# A nanobody against a MoaD/ThiS family protein

The target was a MoaD/ThiS family protein from Desulfofustis sp., belonging to a group of small sulfur carriers with a ubiquitin-like fold. The site covered a face of its beta sheet, the adjoining loops and helix, and the C-terminal tail.

Target sequence: MNVDVTLFPPLRENRFSKSAVTLADSATVQSLLDKLMIDREQVESIYVNGREASFDQRLHAGDRITFLPFIGGG

Starting nanobody: QVQLQESGGGLVQAGGSLRLSCTYSGQKSSIIALGWFRQAPGKERETVATINWQKGRPQYADAVKGRFTISRDNAKDTVYLEMNSLKPEDTAVYYCASLFWYENGDAEENWGQGTQVTVSS

Modelled complex:
């Protein structure tokens, strides 16, 4: 299935600003992060179709996903 | 869609303060996050501060923690960056940027044109 992903700095560096991403039919938000090589520790908030979501949320074809990153070195 | 305009830049002496403003217009209820970024000559653009729109949670780069404060005033459709204890190293063009979505759930980022901040020693 395909989902549409929008990335904000710094997550988009060496990746993309907006792209379709192909996932398995049973994929979750965590599955998407794994495919994009994004550590979950970099992610402050997850939005699916404009609503906050969890890492375990299942994704469906045509879903629109974006992430707010943590900033600062901790 | 959301439109952004920065203001408040200028020349200030080290140790001084400045307040930047970012006025946003358009579909304001669609904002996911709004932030301040800066670019000094010969350097890459870096994140300075962001605010999570739904939770109101601010975040700061380590270089500005304790000196800068991001805040929002919904009555004026404005996000501020209060910059205190300014250093020459803070000299840069400061950009406001937002992440927002359309009703179909598609997300987009928009950037302002930038405002110059110059901190003299």
């Amino acid at each position: 299935m395909n989902v549409d992903v929008t990335l904000f700095p710094p997550l988009r560096e060496n990746r993309f600003s907006k792209s379709a991403v192909t996932l398995a039919d049973s994929a979750t938000v965590q599955s998407l992060l794994d495919k994009l090589m994004i550590d979950r520790e970099q992610v402050e908030s997850i939005y699916v179709n404009g609503r906050e979501a969890s890492f375990d949320q299942r994704l469906h074809a045509g879903d629109r996903i974006t992430f707010l990153p943590f900033i600062g070195g901790g | 869609q959301v439109q952004l305009q920065e203001s408040g830049g200028g020349l200030v002496q080290a140790g001084g303060s400045l307040r930047l403003s970012c006025t946003y217009s358009g579909q304001k209820s669609s904002i996911i996050a709004l932030g301040w970024f800066r670019q000094a000559p010969g350097k890459e653009r870096e994140t300075v501060a962001t605010i999570n729109w739904q939770k109101g949670r601010p975040q700061y780069a380590d270089a500005v923690k304790g000196r800068f404060t991001i805040s929002r005033d919904n009555a004026k459709d404005t996000v501020y960056l209060e910059m205190n204890s300014l250093k020459p190293e803070d000299t840069a063009v400061y950009y406001c940027a937002s992440l927002f979505w359309y009703e179909n759930g598609d997300a987009e980022e928009n950037w302002g044109q930038g405002t110059q901040v110059t901190v003299s020693s």

All structures and changes in binding described here were computed, and none was measured. Residues are numbered sequentially along each chain, not by an antibody scheme. Each mutant carried replacements in the binder and was compared with the parent sequence, meaning the best design up to that point.

## The sheet face and its borders

The first mutant combined I32L in CDR1 with L99F in CDR3. I32 had rested against target Y47 and L68, and L99 against target F8. Through these replacements, predicted affinity rose, and the mutant became the parent sequence. L32 kept the same partners, while F99 reached target P9 as well as F8. The larger ring plausibly covered this hydrophobic patch better, though neither replacement was tested alone.

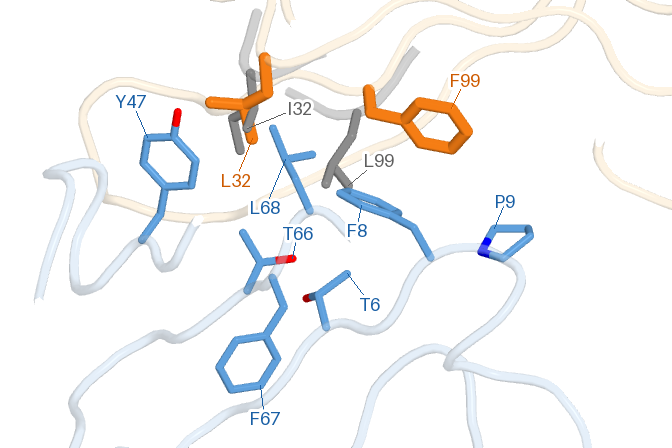
I32L and L99F near target F8, P9, Y47 and L68, with old side chains gray, new ones orange and target residues blue. In every panel, a dashed line is a polar contact in that particular model; some don't hold up in repeat predictions, and the text doesn't count them.

Next came R57L, D106E and A107Q. R57 and D106 had formed salt bridges with target E44 and R64, respectively, while A107 lay against target T6 and T66 and made a backbone hydrogen bond to target K18. The predictions suggested that this mutant might well bind less tightly than the parent sequence. Both bridges and the backbone bond disappeared, which probably outweighed a new hydrogen bond from Q107 to target T66.

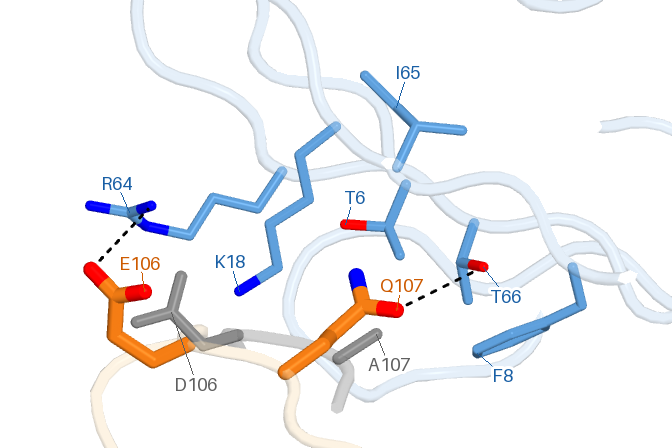
A107Q and D106E beside target T6, K18, R64 and T66.

N104S, D106F and E108R altered CDR3, where N104 had grazed target R64, D106 had paired with that arginine, and E108 with target K18. With these replacements, the modelled binder appeared to bind about as tightly, and the parent sequence stayed. F106 leaned on target R64 and S104 made a backbone hydrogen bond to it, perhaps offsetting the lost salt bridges.

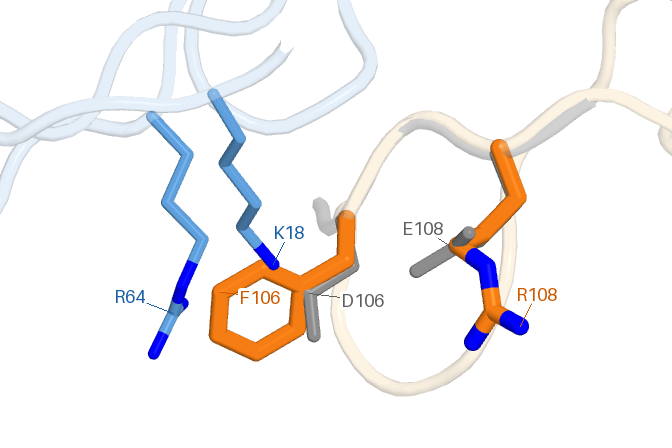
D106F and E108R with target K18 and R64.

Q59Y was paired with A107W. In CDR2, Q59 had hydrogen-bonded to target E44 and the backbone of target P69 and I71, while A107 sat against target T6 and T66. The predicted interaction was severely undermined. No reliable binding arrangement emerged, so crowding by the larger rings was only a possible explanation.

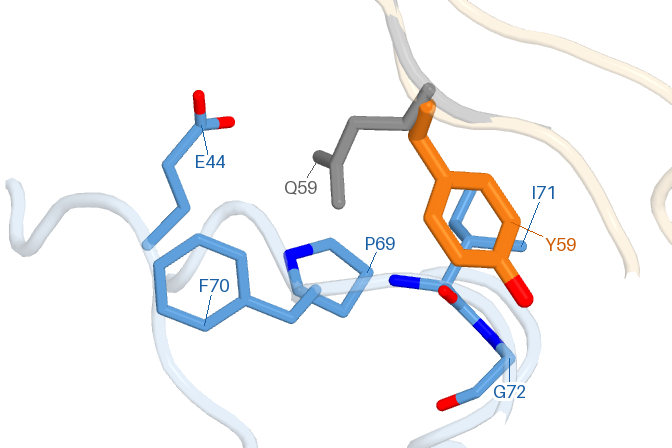
Q59Y laid onto the parent pose, near target E44 and P69 to G72.

T50W and F99V changed a threonine touching target I71 and the ring touching target F8 and P9. Computed affinity decreased relative to the parent sequence. W50 still met target I71, but V99 retained only target F8, and binder L32 lost target L68. Valine may have been too short for the patch, although the tryptophan could also have contributed.

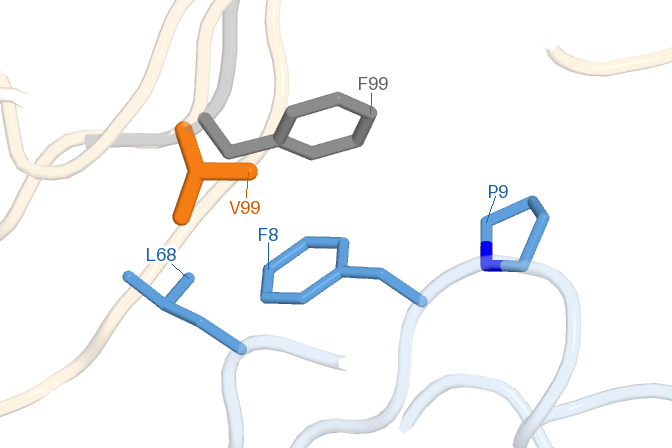
F99V beside target F8, P9 and L68.

## The turn at target G50, the tail and the sheet between

Q54R and W101F followed. Q54 had only brushed target Y47, and W101 had lain against target G50. Through this pair, the binder's predicted affinity rose, and both were carried forward. F101 kept the glycine contact, R54 lightly approached target Y47, G50 and E52, and binder D106 gained a salt bridge to target K18. A smaller ring may have eased the fit of CDR3, or arginine may have suited the nearby negative charge.

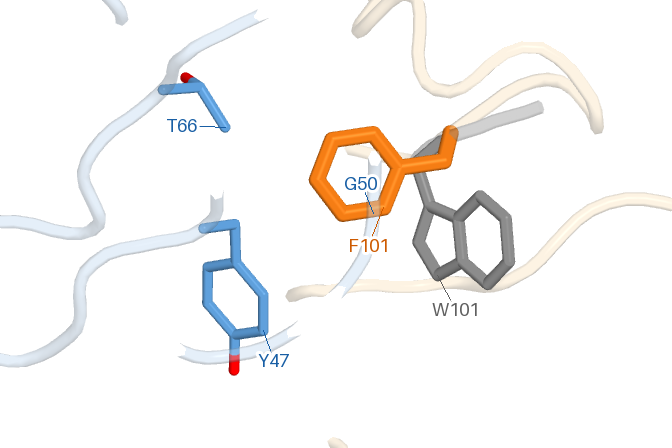
W101F with target Y47, G50 and T66.

R57T and F99L replaced an arginine paired with target E44 and the phenylalanine against target F8. By prediction, this mutant might well bind less tightly than the parent sequence. T57 lost the salt bridge, L99 still touched target F8, and binder R45 came close to the like-charged target R12. Poorer electrostatics and a smaller hydrophobic side chain were both plausible causes.

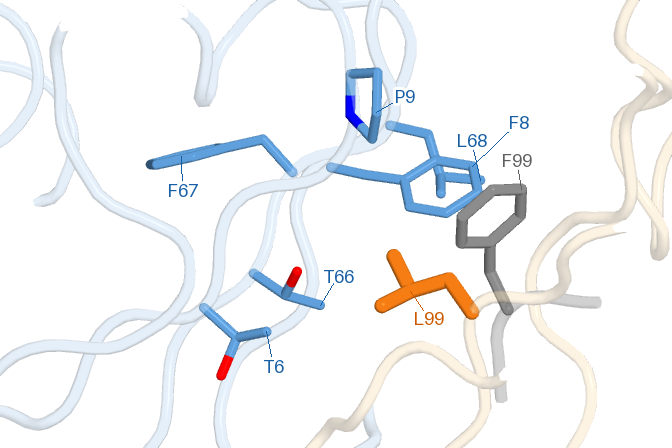
F99L near target F8, P9 and L68.

Q59N shortened the glutamine bonded to target E44, P69 and I71, and N104R replaced a residue with a backbone hydrogen bond to target R64. With both, the binder appeared to bind about as tightly in the model, and neither was kept. N59 preserved the bonds to target E44 and I71, which may have sufficed without P69 and F70. R104 scarcely reached target R64.

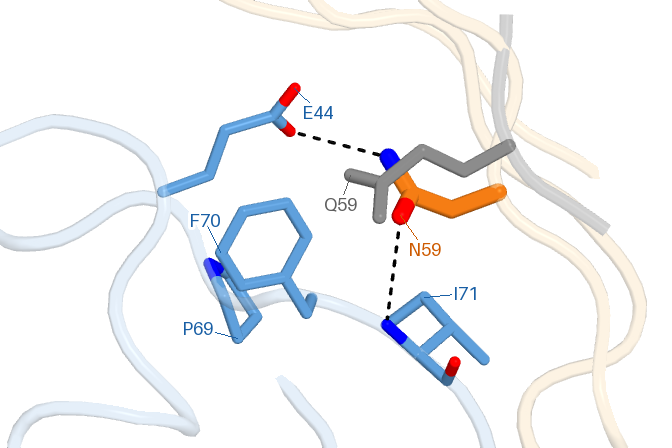
Q59N alongside target E44, P69, F70 and I71.

F101Y and A107V enlarged the residues facing target G50 and target T6 and T66, respectively. Owing to this pair, the computed interaction was greatly weakened. Yet Y101 added hydrogen bonds to the backbone of target G50 and R64, and V107 reached target F8. The cost may have lain at target K18, which lost its backbone bond with binder position 107 and its salt bridge with binder E108.

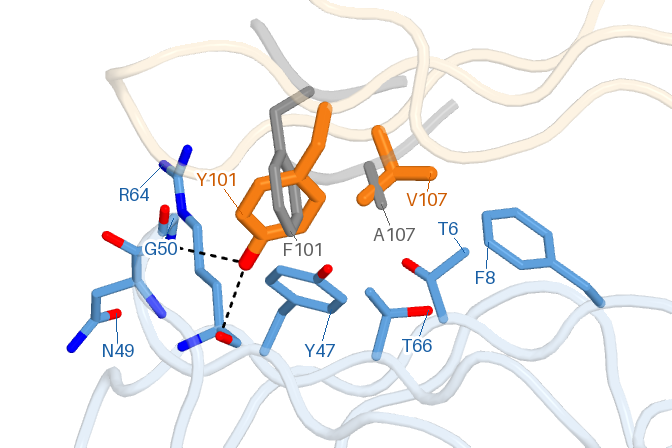
A107V and F101Y among target T6, F8, Y47, G50, R64 and T66.

L32R, K55R and F101W came together. L32 had touched target Y47 and L68, K55 had bonded to target S45 and E52, and F101 had met target G50. Predicted affinity decreased sharply relative to the parent sequence, and the binder could not be placed with confidence. Tryptophan had been accommodated at 101 before, so suspicion fell mainly on the arginines, especially R32, a charge aimed at a hydrophobic surface.

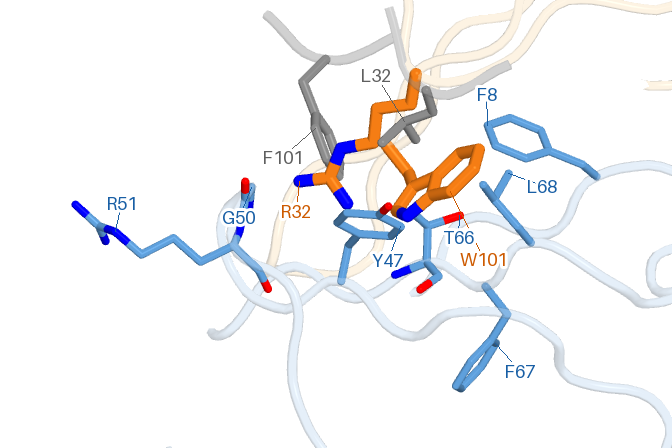
F101W and L32R laid onto the parent pose, near target Y47, G50 and L68.

F99M and A107Q changed the ring on target F8 and the alanine beside target T6, T66 and K18. Through these replacements, modelled affinity fell steeply. M99 still met target F8, and Q107 kept the backbone bond but lost target T6. Binder D106 and E108 both lost their salt bridges to target K18. Glutamine may have displaced the loop, while flexible methionine may have been a poor substitute for a flat ring.

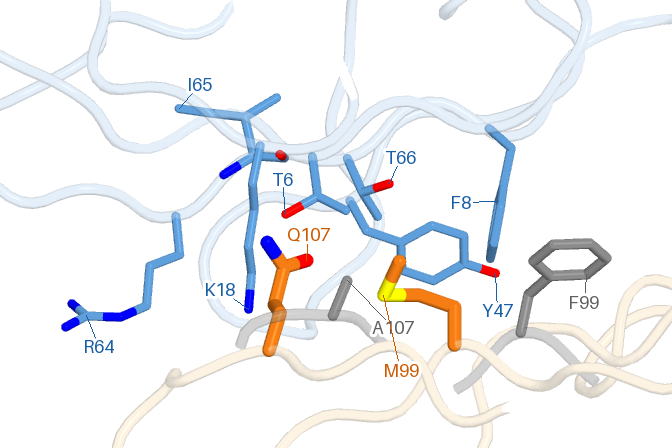
A107Q and F99M with target T6, F8, K18 and T66.

Q59H and A107T altered the glutamine bonded to the target's tail and, again, the alanine against target T6 and T66. The calculations indicated that this mutant might well bind far less tightly. The binder shifted, leaving H59 touching only target F70 and T107 without the backbone bond to target K18. Binder L32 and A33 lost target Y47 and L68, respectively, suggesting that one or both replaced residues had helped align the interface.

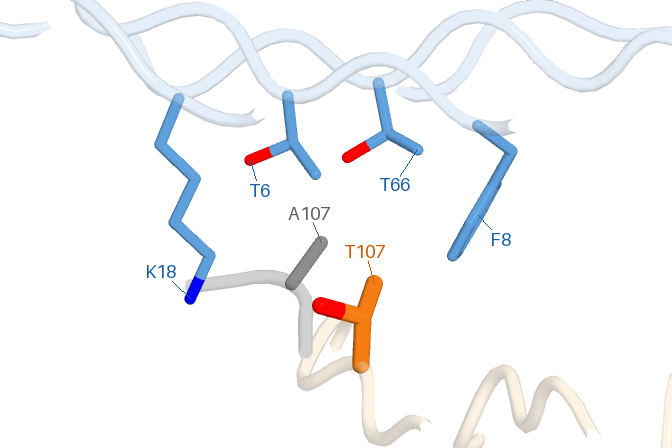
A107T near target T6, F8, K18 and T66.

## CDR3 and the target's basic rim

F101S, E108D and E109D shortened side chains that had, respectively, touched target G50 and formed salt bridges with target K18 and R12. With these replacements, the modelled binder appeared to bind more tightly, and it became the parent sequence. S101 and D108 made only glancing contacts, but D109 kept the bridge to target R12 and touched target F8. Binder F99 gained target L68, and binder W111 took over target P9 from binder F37. Shorter side chains may have let CDR3 settle onto the hydrophobic patch, though no single replacement could be credited.

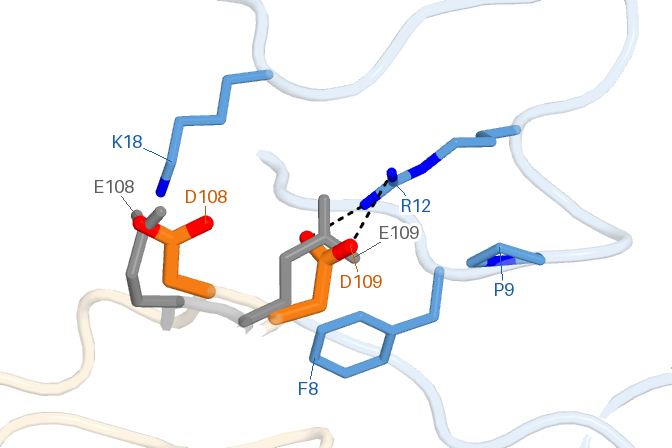
E109D and E108D beside target F8, P9, R12 and K18.

D106G and D108E changed an aspartate resting on target R64 and another skimming target T6, F8 and K18. Because of this pair, the predicted interaction was undermined. G106 hardly met target R64, and E108 did not recover its earlier salt bridge. Glycine may have made the loop too flexible, although the longer side chain at 108 could have shared the blame.

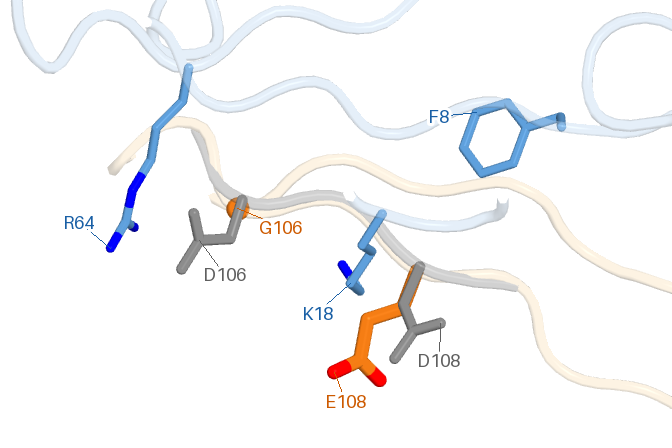
D108E and D106G with target F8, K18 and R64.

W53F and N104D replaced a CDR2 tryptophan with no consistent target contact and an asparagine lying against target R64. Computed affinity decreased greatly relative to the parent sequence. F53 also lacked a steady partner, and D104 formed a salt bridge with target R64. However, binder A107 lost target T6 and K18, and binder N52 no longer lay snugly against target E44. The replaced residues' own contacts did not explain the drop; W53 might have supported the loop's shape.

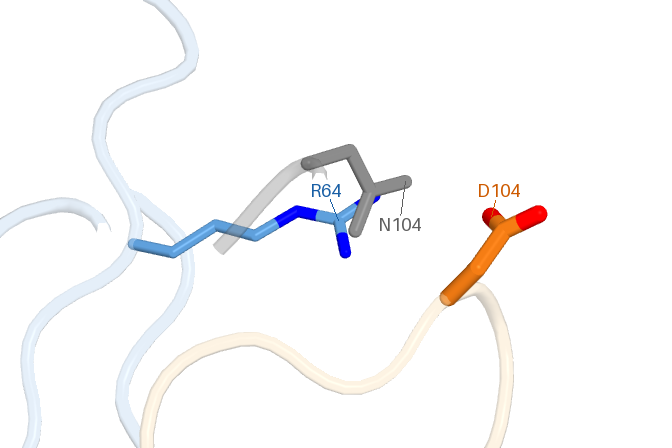
N104D beside target R64, with the old binder laid onto the new pose.

E103P, N104D and D106S came next. E103 had no lasting target contact, whereas N104 and D106 both touched target R64. Through these changes, predicted affinity held roughly steady, and the parent sequence was retained. D104 made a salt bridge and a backbone hydrogen bond to target R64, perhaps compensating as S106 drew away. Tolerance of N104D here pointed toward W53F as the preceding mutant's problem.

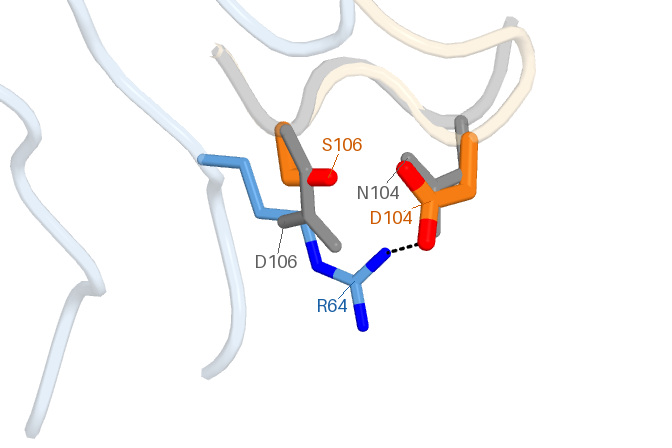
N104D and D106S next to target R64.

S101L and N104D altered the serine grazing target G50 and the asparagine on target R64. By prediction, this mutant might well bind about as tightly as the parent sequence, which again stayed. L101 reached target Y47 and G50, and D104 bridged to target R64, but binder A33 and F99 both lost target L68. Gains at the rim may have been cancelled at the centre.

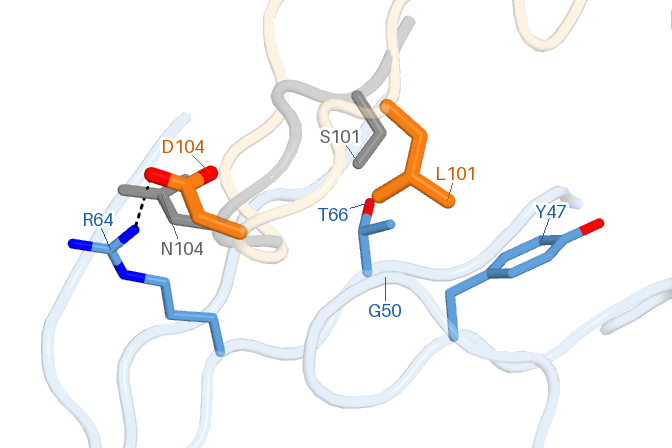
N104D and S101L with target Y47, G50, R64 and T66.

## CDR2 and the surface around target E44

Q59Y was combined with F99E. Q59 had bonded to target E44 and the tail backbone, while F99 covered target F8, P9 and L68. With this pair, the binder appeared to bind far less tightly in the calculations, which gave no trustworthy complex. Tyrosine probably could not reproduce the amide's hydrogen bonds, and burying glutamate against nonpolar residues would be costly.

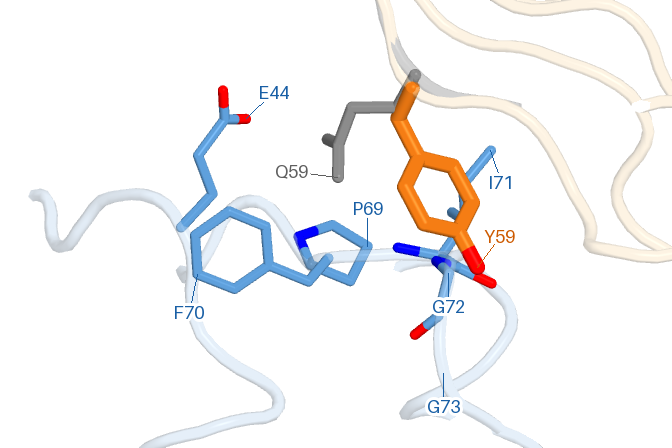
Q59Y laid onto the parent pose, beside target E44 and P69 to G73.

N52F and G105S replaced an asparagine hydrogen-bonded to target E44 and a glycine just within reach of target N49, G50 and R64. Owing to these replacements, the predicted interaction was severely undermined, and the binder's placement became uncertain. Phenylalanine could not supply that side-chain bond, and serine might have strained the loop, but their effects could not be separated.

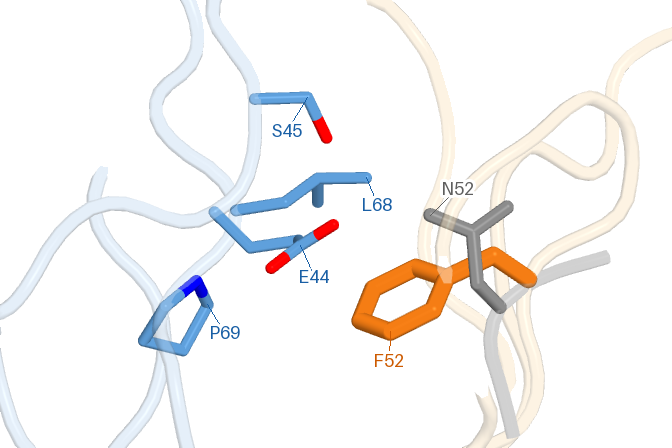
N52F near target E44, S45, L68 and P69.

## The interface as a whole

The best design was the mutant that introduced F101S, E108D and E109D. It differed from the start by I32L, Q54R, L99F, W101S, E108D and E109D, and its predicted binding was far better.

Final sequence: QVQLQESGGGLVQAGGSLRLSCTYSGQKSSILALGWFRQAPGKERETVATINWRKGRPQYADAVKGRFTISRDNAKDTVYLEMNSLKPEDTAVYYCASFFSYENGDADDNWGQGTQVTVSS

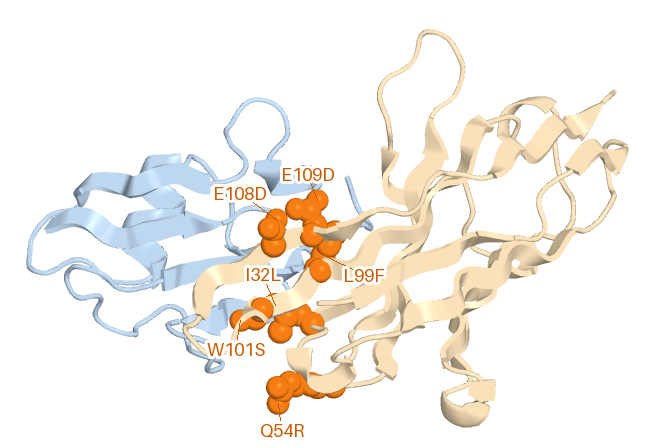
The final complex, with the target pale blue, the binder pale orange and side chains differing from the start as orange spheres.

Because replacements always came in groups, preferences at single positions remained inferences. The predictions favored a hydrophobic centre, with binder F99 over target F8, P9 and L68, and binder L32 against target Y47 and L68. They also favored alanine at binder 107, close to target T6 and T66, since every mutant with a larger residue there fared worse.

Around that centre, the favored designs kept amides at binder 52 and 59 for target E44 and the tail backbone, lysine at 55 for target E52, and an acid at 109 for target R12. They also retained binder W53 and R57. Binder 101 needed no large ring, and 104, 106 and 108 accepted several chemistries. The predictions argued against charges at binder 32 or 99, rings at 52 or 59, and added rim contacts that came at the expense of the fit against the sheet.